The target is a bacterial bleomycin resistance protein.

Target sequence: MNNARLTTALIPELYCSNIDLSLSFYTEILGFNIQYQRSEEQFAMLERQGARLMLEEIKQVGRIWLTAPLEVPFGRGINLQIKTTAVDQLYSHIQRYKINLFMPIEDRWYQAGDLKIGQRQFIILDPDGYMLRFAEDLGDKI

Starting binder sequence: QSLSLNVPGASVKLFGQKVGDIINFFLLVDGKIDVAAVAVSDFDEFKAYMSKAKSGDEAKKAFLEFFDKEEPKVKALKKKAKQ

Nothing here has been measured; every structure and outcome is a computed prediction.

## Variant 1: p.Ala59Leu

The binder's Ala59, in helix 2, has no consistent contact with the target. With leucine there, predicted affinity is essentially unchanged, and the starting design remains the incumbent. Leu59 does not engage the target either, which probably explains the indifference.

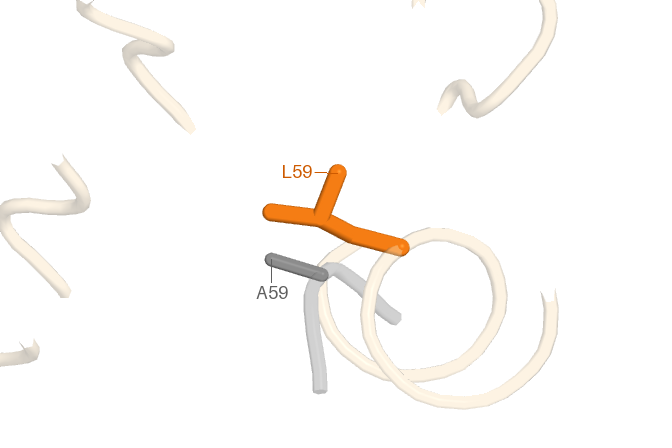
Close-up of p.Ala59Leu, with the old side chain gray and the new one orange; target residues, blue elsewhere, are too distant to draw. The close-ups each come from a single predicted structure, whose polar contacts are dashed; the text counts only contacts that most of the models share.

## Variant 2: p.Phe26Leu

Phe26, on binder strand 2, rests against target Leu21, Phe25 and Ile99. Leucine is predicted to destabilize the complex severely and is dropped. No reliable binding mode emerges, suggesting that this hydrophobic patch needs the ring's size and flat face.

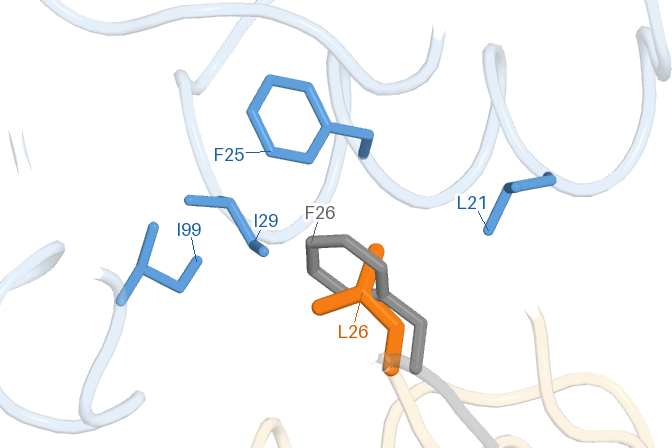
The p.Phe26Leu site with target Leu21, Phe25, Ile29 and Ile99.

## Variant 3: p.Ala37Pro

On binder strand 3, Ala37 only grazes target Lys98. With proline the modelled interface improves, and this variant becomes the incumbent.

Pro37 lies against Lys98, and binder Lys13 gains a salt bridge to target Asp20. Binder Gln17 and Phe26 now reach target Gly129 and Pro127, respectively. Hydrogen bonds are lost from Gln17 to the target backbone at Leu125 and Asp126, and from the binder's Ile33 backbone to target Ser24. Such scattered changes suggest that the rigid ring both adds packing and reseats the binder.

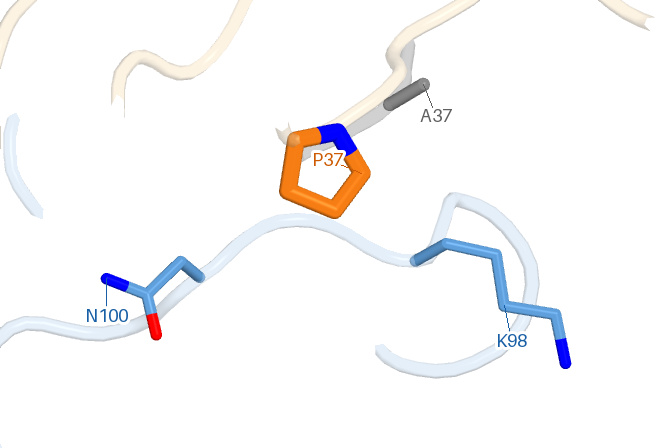
The p.Ala37Pro site with target Lys98 and Asn100, the old binder overlaid on the new pose.

## Variant 4: p.Ile33Leu

Binder Ile33, on strand 3, contacts target Leu21, Ser24, Phe25, Glu28 and Ile29. Its isomer leucine leaves predicted affinity about level, so the incumbent stands. Leu33 retains only Ser24 and Ile29, while binder Gln17 gains a hydrogen bond to the target's Gly129 backbone. The position apparently tolerates another aliphatic shape.

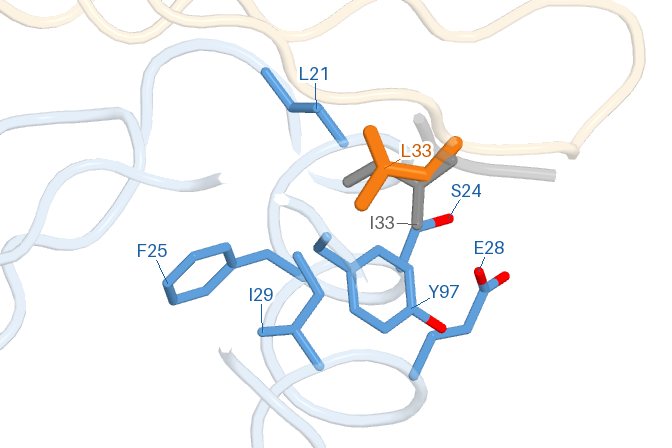
The p.Ile33Leu site facing target Leu21, Ser24, Phe25, Glu28 and Ile29.

## Variant 5: p.Gln1Ile

The binder's N-terminal Gln1 brushes target Val72. Predicted affinity is lower with isoleucine, so glutamine stays. Ile1 has no lasting target contact, and the binder's Gly31 backbone gains a hydrogen bond to target Ser24. These changes do not readily explain the loss.

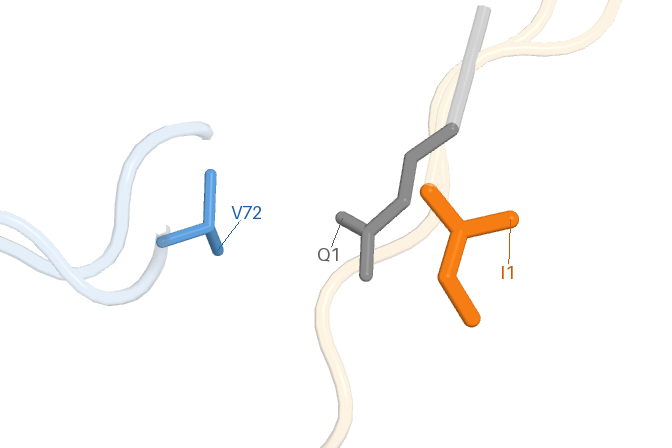
The p.Gln1Ile site beside target Val72.

## Variant 6: p.Ile33His

Histidine replaces binder Ile33, which lies along the target helix from Leu21 to Ile29. This variant is expected to be a weaker binder and is set aside. His33 hydrogen-bonds to target Ser24 and still touches Leu21 and Glu28, but leaves Phe25 and Ile29. Among other shifts, binder Lys13 and Leu28 lose their interactions with target Asp20. A polar ring probably covers this hydrophobic surface less well than an aliphatic chain.

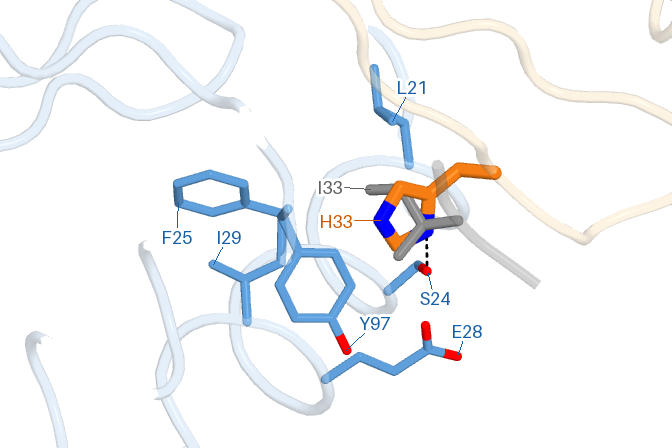
The p.Ile33His site with target Leu21, Ser24, Phe25, Glu28 and Ile29.

## Variant 7: p.Gln17Ile

Gln17, on binder strand 1, sits against target Pro127 and Gly129. With isoleucine the modelled interface deteriorates sharply, and the mutation is rejected. The binder can no longer be placed with confidence. A flexible, neutral amide may suit this loop's exposed backbone better than a branched hydrocarbon does.

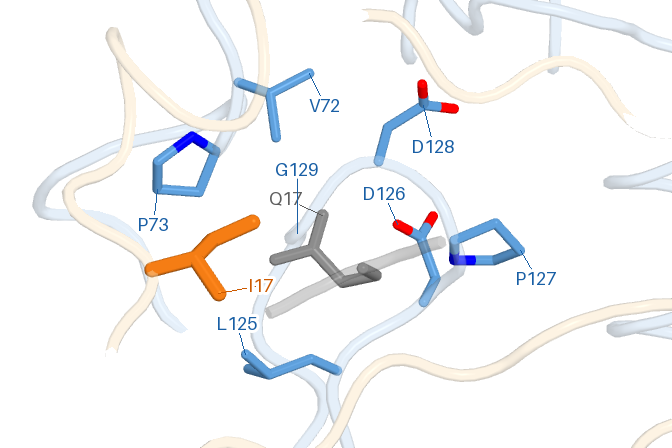
The p.Gln17Ile variant overlaid on the incumbent's pose, near target Leu125 through Gly129.

## Variant 8: p.Ile22Gln

Binder Ile22, on strand 2, leans on target Asn100. Predicted affinity decreases with glutamine, so isoleucine is retained. Gln22 hardly reaches Asn100, although binder Val19 now contacts it. The binder's Lys13 salt bridge disappears, and its Gln17 trades packing on target Pro127 and Gly129 for hydrogen bonds to the Leu125 and Asp126 backbone. Isoleucine's compact bulk may help hold the incumbent's seating.

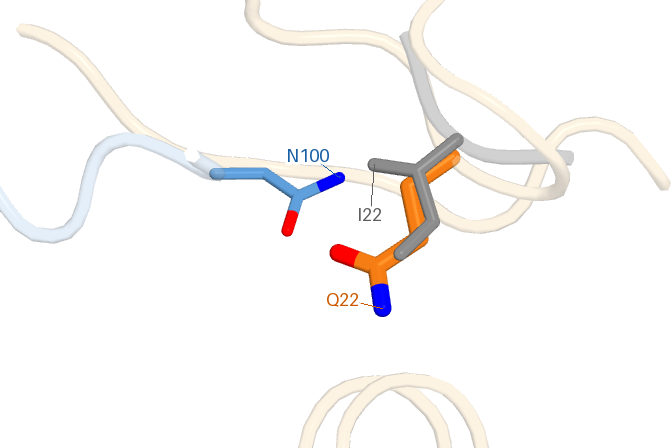
The p.Ile22Gln site next to target Asn100.

## Variant 9: p.Asn24Asp

Asn24, on binder strand 2, touches target Ile99 and Asn100 and hydrogen-bonds to the latter's backbone. Aspartate gives far lower predicted affinity and is discarded. No dependable pose remains. Since the two side chains have nearly the same shape, the likely cause is losing the amide donor or burying a charge.

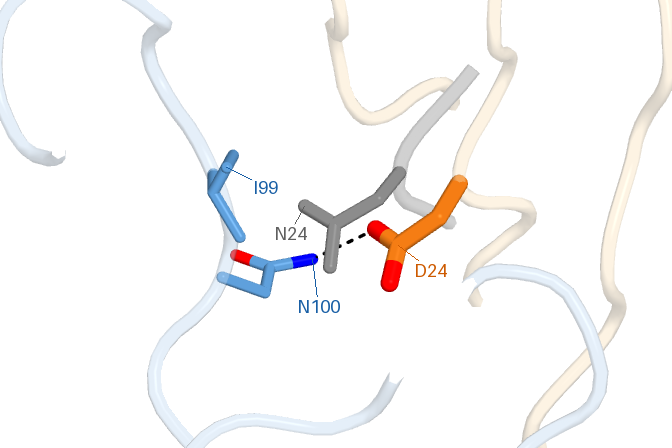
The p.Asn24Asp site with target Ile99 and Asn100.

## Variant 10: p.Phe15Gln

The binder's Phe15, on strand 1, contacts target Leu21. Glutamine is predicted to stabilize the complex and joins Pro37 in the incumbent. Gln15 keeps the Leu21 contact, packs against target Pro127, and hydrogen-bonds to that residue's backbone and to Asp128. Binder Gln17 also gains a hydrogen bond to the target's Gly129 backbone. The amide seems to satisfy polar groups at the patch's edge that a phenyl ring cannot.

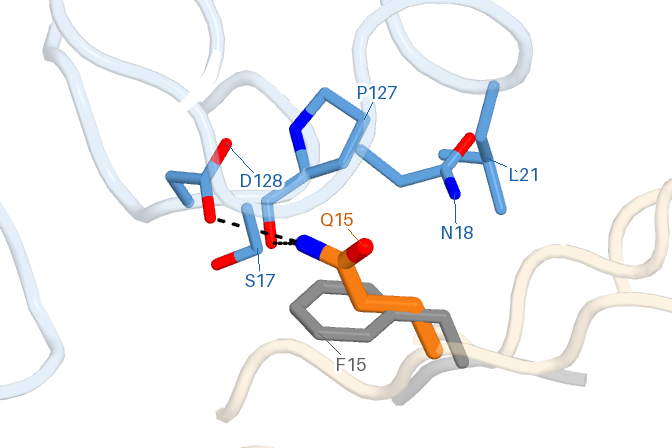
The p.Phe15Gln site among target Asn18, Leu21, Pro127 and Asp128.

## Variant 11: p.Phe26Asp

Binder Phe26 now nestles among target Leu21, Phe25, Ile99 and Pro127. With aspartate, predicted affinity decreases steeply, and the incumbent is kept. The model finds no convincing pose. As with leucine, the ring is lost, and a charge in these nonpolar surroundings is probably a further liability.

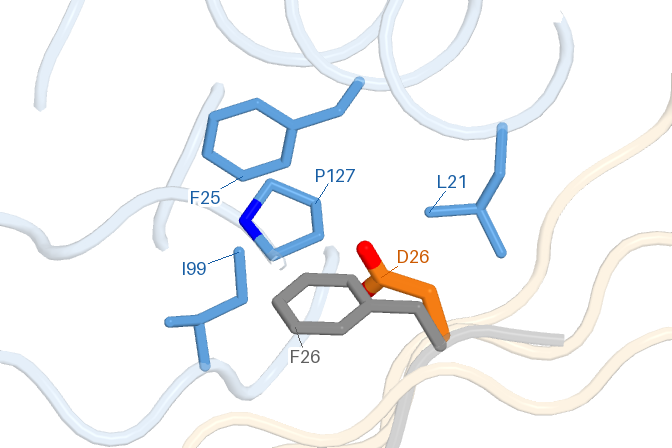
The p.Phe26Asp variant overlaid on the incumbent's pose, with target Leu21, Phe25, Ile99 and Pro127.

## Variant 12: p.Phe67Arg

Phe67, in binder helix 2, lies against target Lys98. Predicted affinity is higher with arginine, which is carried forward alongside Gln15 and Pro37. Arg67 still packs against Lys98, and binder Glu71 now forms a salt bridge with that lysine. Despite the like charges, arginine may preserve packing through its long stem while helping to orient Glu71, a helical turn away.

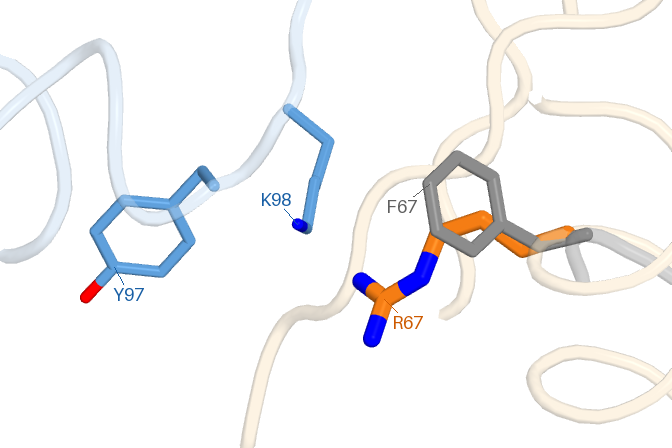
The p.Phe67Arg site beside target Tyr97 and Lys98.

## Variant 13: p.Gln17Ile

Isoleucine again replaces binder Gln17, which now hydrogen-bonds to the target's Gly129 backbone besides touching Pro127 and Gly129. The result is expected to be a much weaker binder and is not kept. Its placement is again uncertain, consistent with a need for the amide beside this loop.

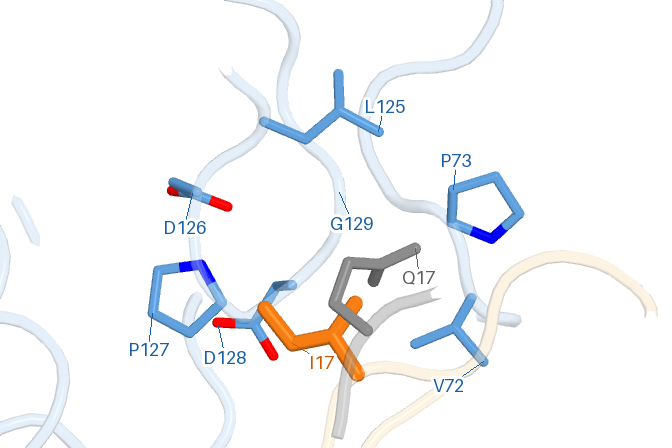
The p.Gln17Ile variant superposed on the incumbent's pose, with target Val72, Pro73 and Leu125 through Gly129.

## Variant 14: p.Val19Ile

Val19, on binder strand 1, meets target Phe102 and Leu125. The modelled interface is about as good with isoleucine, and valine stays. Ile19 has the same partners, so the extra carbon apparently adds little. Binder Gln17 picks up target Leu125 and moves its hydrogen bond from the backbone of Gly129 to that of Asp128.

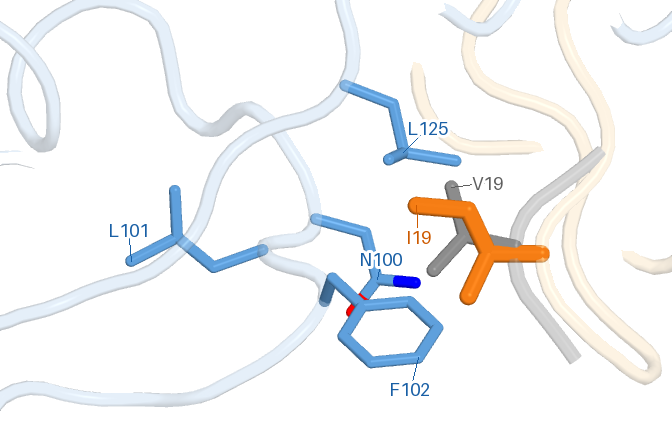
The p.Val19Ile site with target Asn100, Leu101, Phe102 and Leu125.

## Variant 15: p.Val38Ile

Binder Val38, on strand 3, touches target Ile99 in the starting design but has no persistent partner in the incumbent. Isoleucine makes no appreciable difference to predicted affinity and is not adopted. It too stays off the target, presumably leaving its added bulk unused.

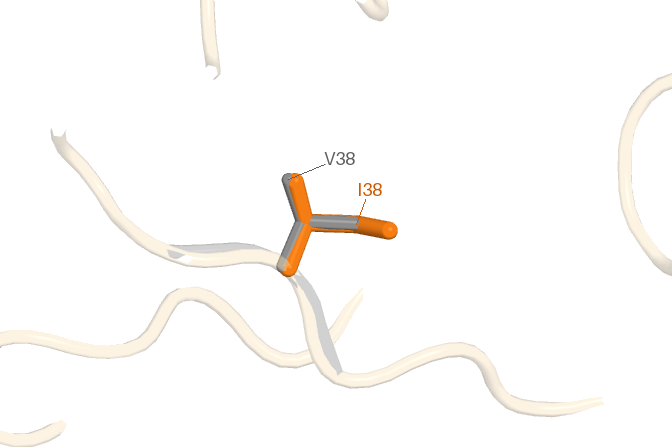
The p.Val38Ile site, with no target residue near enough to draw.

## Variant 16: p.Ile33Leu

Leucine returns in place of binder Ile33, currently against target Ser24, Phe25, Glu28 and Ile29. Predicted affinity holds roughly steady, leaving the incumbent in place. Leu33 gives up only Glu28, supporting the idea that aliphatic character matters more here than branching.

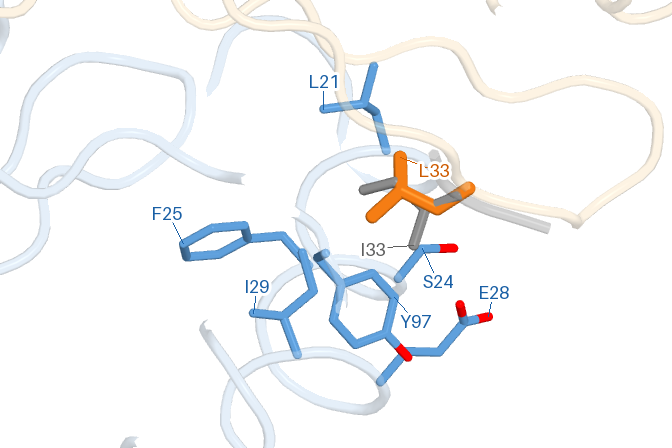
The p.Ile33Leu site alongside target Ser24, Phe25, Glu28 and Ile29.

## Variant 17: p.Gln17Lys

Lysine replaces binder Gln17, which touches target Pro127 and Gly129 and hydrogen-bonds to the latter's backbone. The mutation is predicted to destabilize the complex greatly and is dropped. No trustworthy pose results, despite the target's nearby Asp126 and Asp128. Taken with isoleucine, this suggests that the site favors a neutral amide and that polarity alone is insufficient.

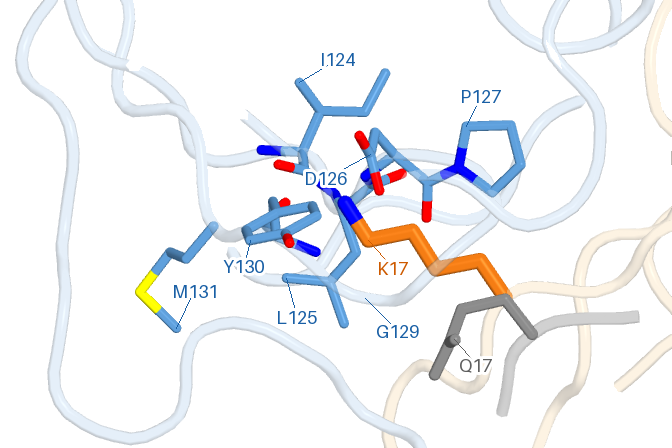
The p.Gln17Lys variant overlaid on the incumbent's pose, near target Leu125, Asp126, Pro127 and Gly129.

## Variant 18: p.Gly31Leu

Gly31, in a binder loop, makes only glancing contact with target Ser24 and Glu28. The modelled interface deteriorates drastically with leucine, so glycine remains. There is no well-defined pose to inspect, but the loop may need glycine's backbone freedom or lack room for a side chain.

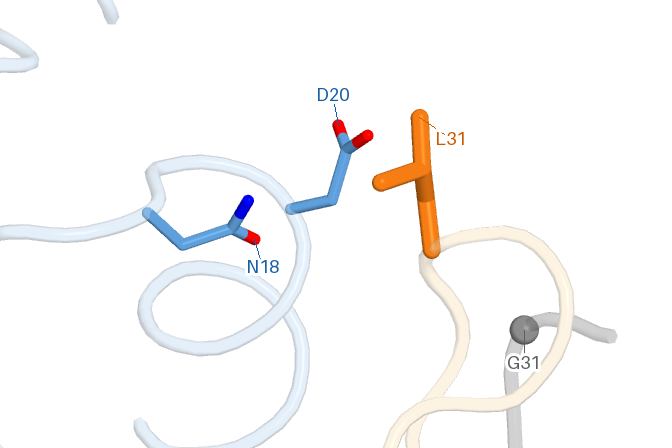
The p.Gly31Leu variant overlaid on the incumbent's pose, with target Asn18 and Asp20.

## Variant 19: p.Gln1Asn

Binder Gln1 now has no stable contact with the target. Shortening it to asparagine leaves predicted affinity much the same, and the incumbent stands. Asn1 is equally unengaged, so this conservative change probably has little to disturb.

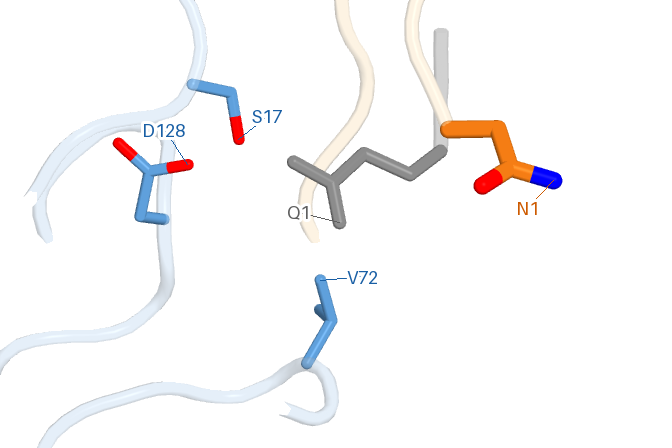
The p.Gln1Asn site with target Ser17, Val72 and Asp128.

## The final design and what the target wants

The best design carries p.Phe15Gln + p.Ala37Pro + p.Phe67Arg. Its interface is modelled with confidence, and its predicted affinity is far higher than the starting design's.

Final binder sequence: QSLSLNVPGASVKLQGQKVGDIINFFLLVDGKIDVAPVAVSDFDEFKAYMSKAKSGDEAKKAFLEFRDKEEPKVKALKKKAKQ

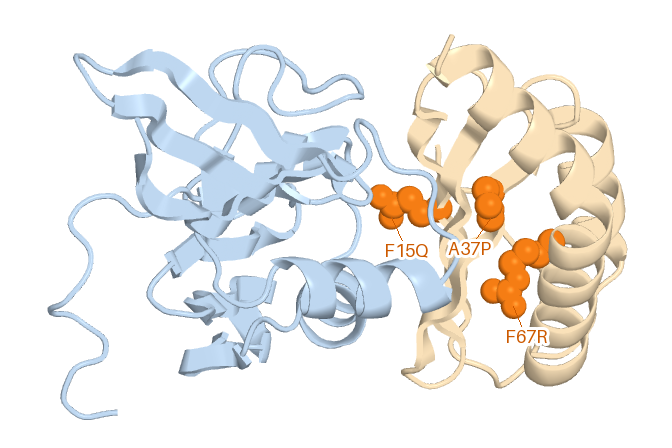
The final complex, with the target pale blue, the binder pale orange and the side chains changed from the start as orange spheres.

The predictions favor a binder sheet with a hydrophobic center. Position 26 calls for a large ring, here phenylalanine, over target Leu21, Phe25, Ile99 and Pro127. Around it, aliphatic side chains do well: isoleucine or leucine at 33 against the target helix, valine or isoleucine at 19 against Phe102 and Leu125, and isoleucine at 22 against Asn100.

Where the target exposes loop backbone, they favor neutral amides, with binder Gln15 and Gln17 facing Pro127 through Gly129 and binder Asn24 facing Asn100. Target Lys98 is best served by packing from binder Pro37 and Arg67 and a salt bridge from Glu71.

On the binder, the predictions argue against shrinking Phe26, putting a charge at 17, 24 or 26, making 22 or 33 polar, placing isoleucine at 1 or 17, and giving Gly31 a bulky replacement. Modestly enlarging side chains that lie off the interface, as at 38 and 59, brings no predicted benefit.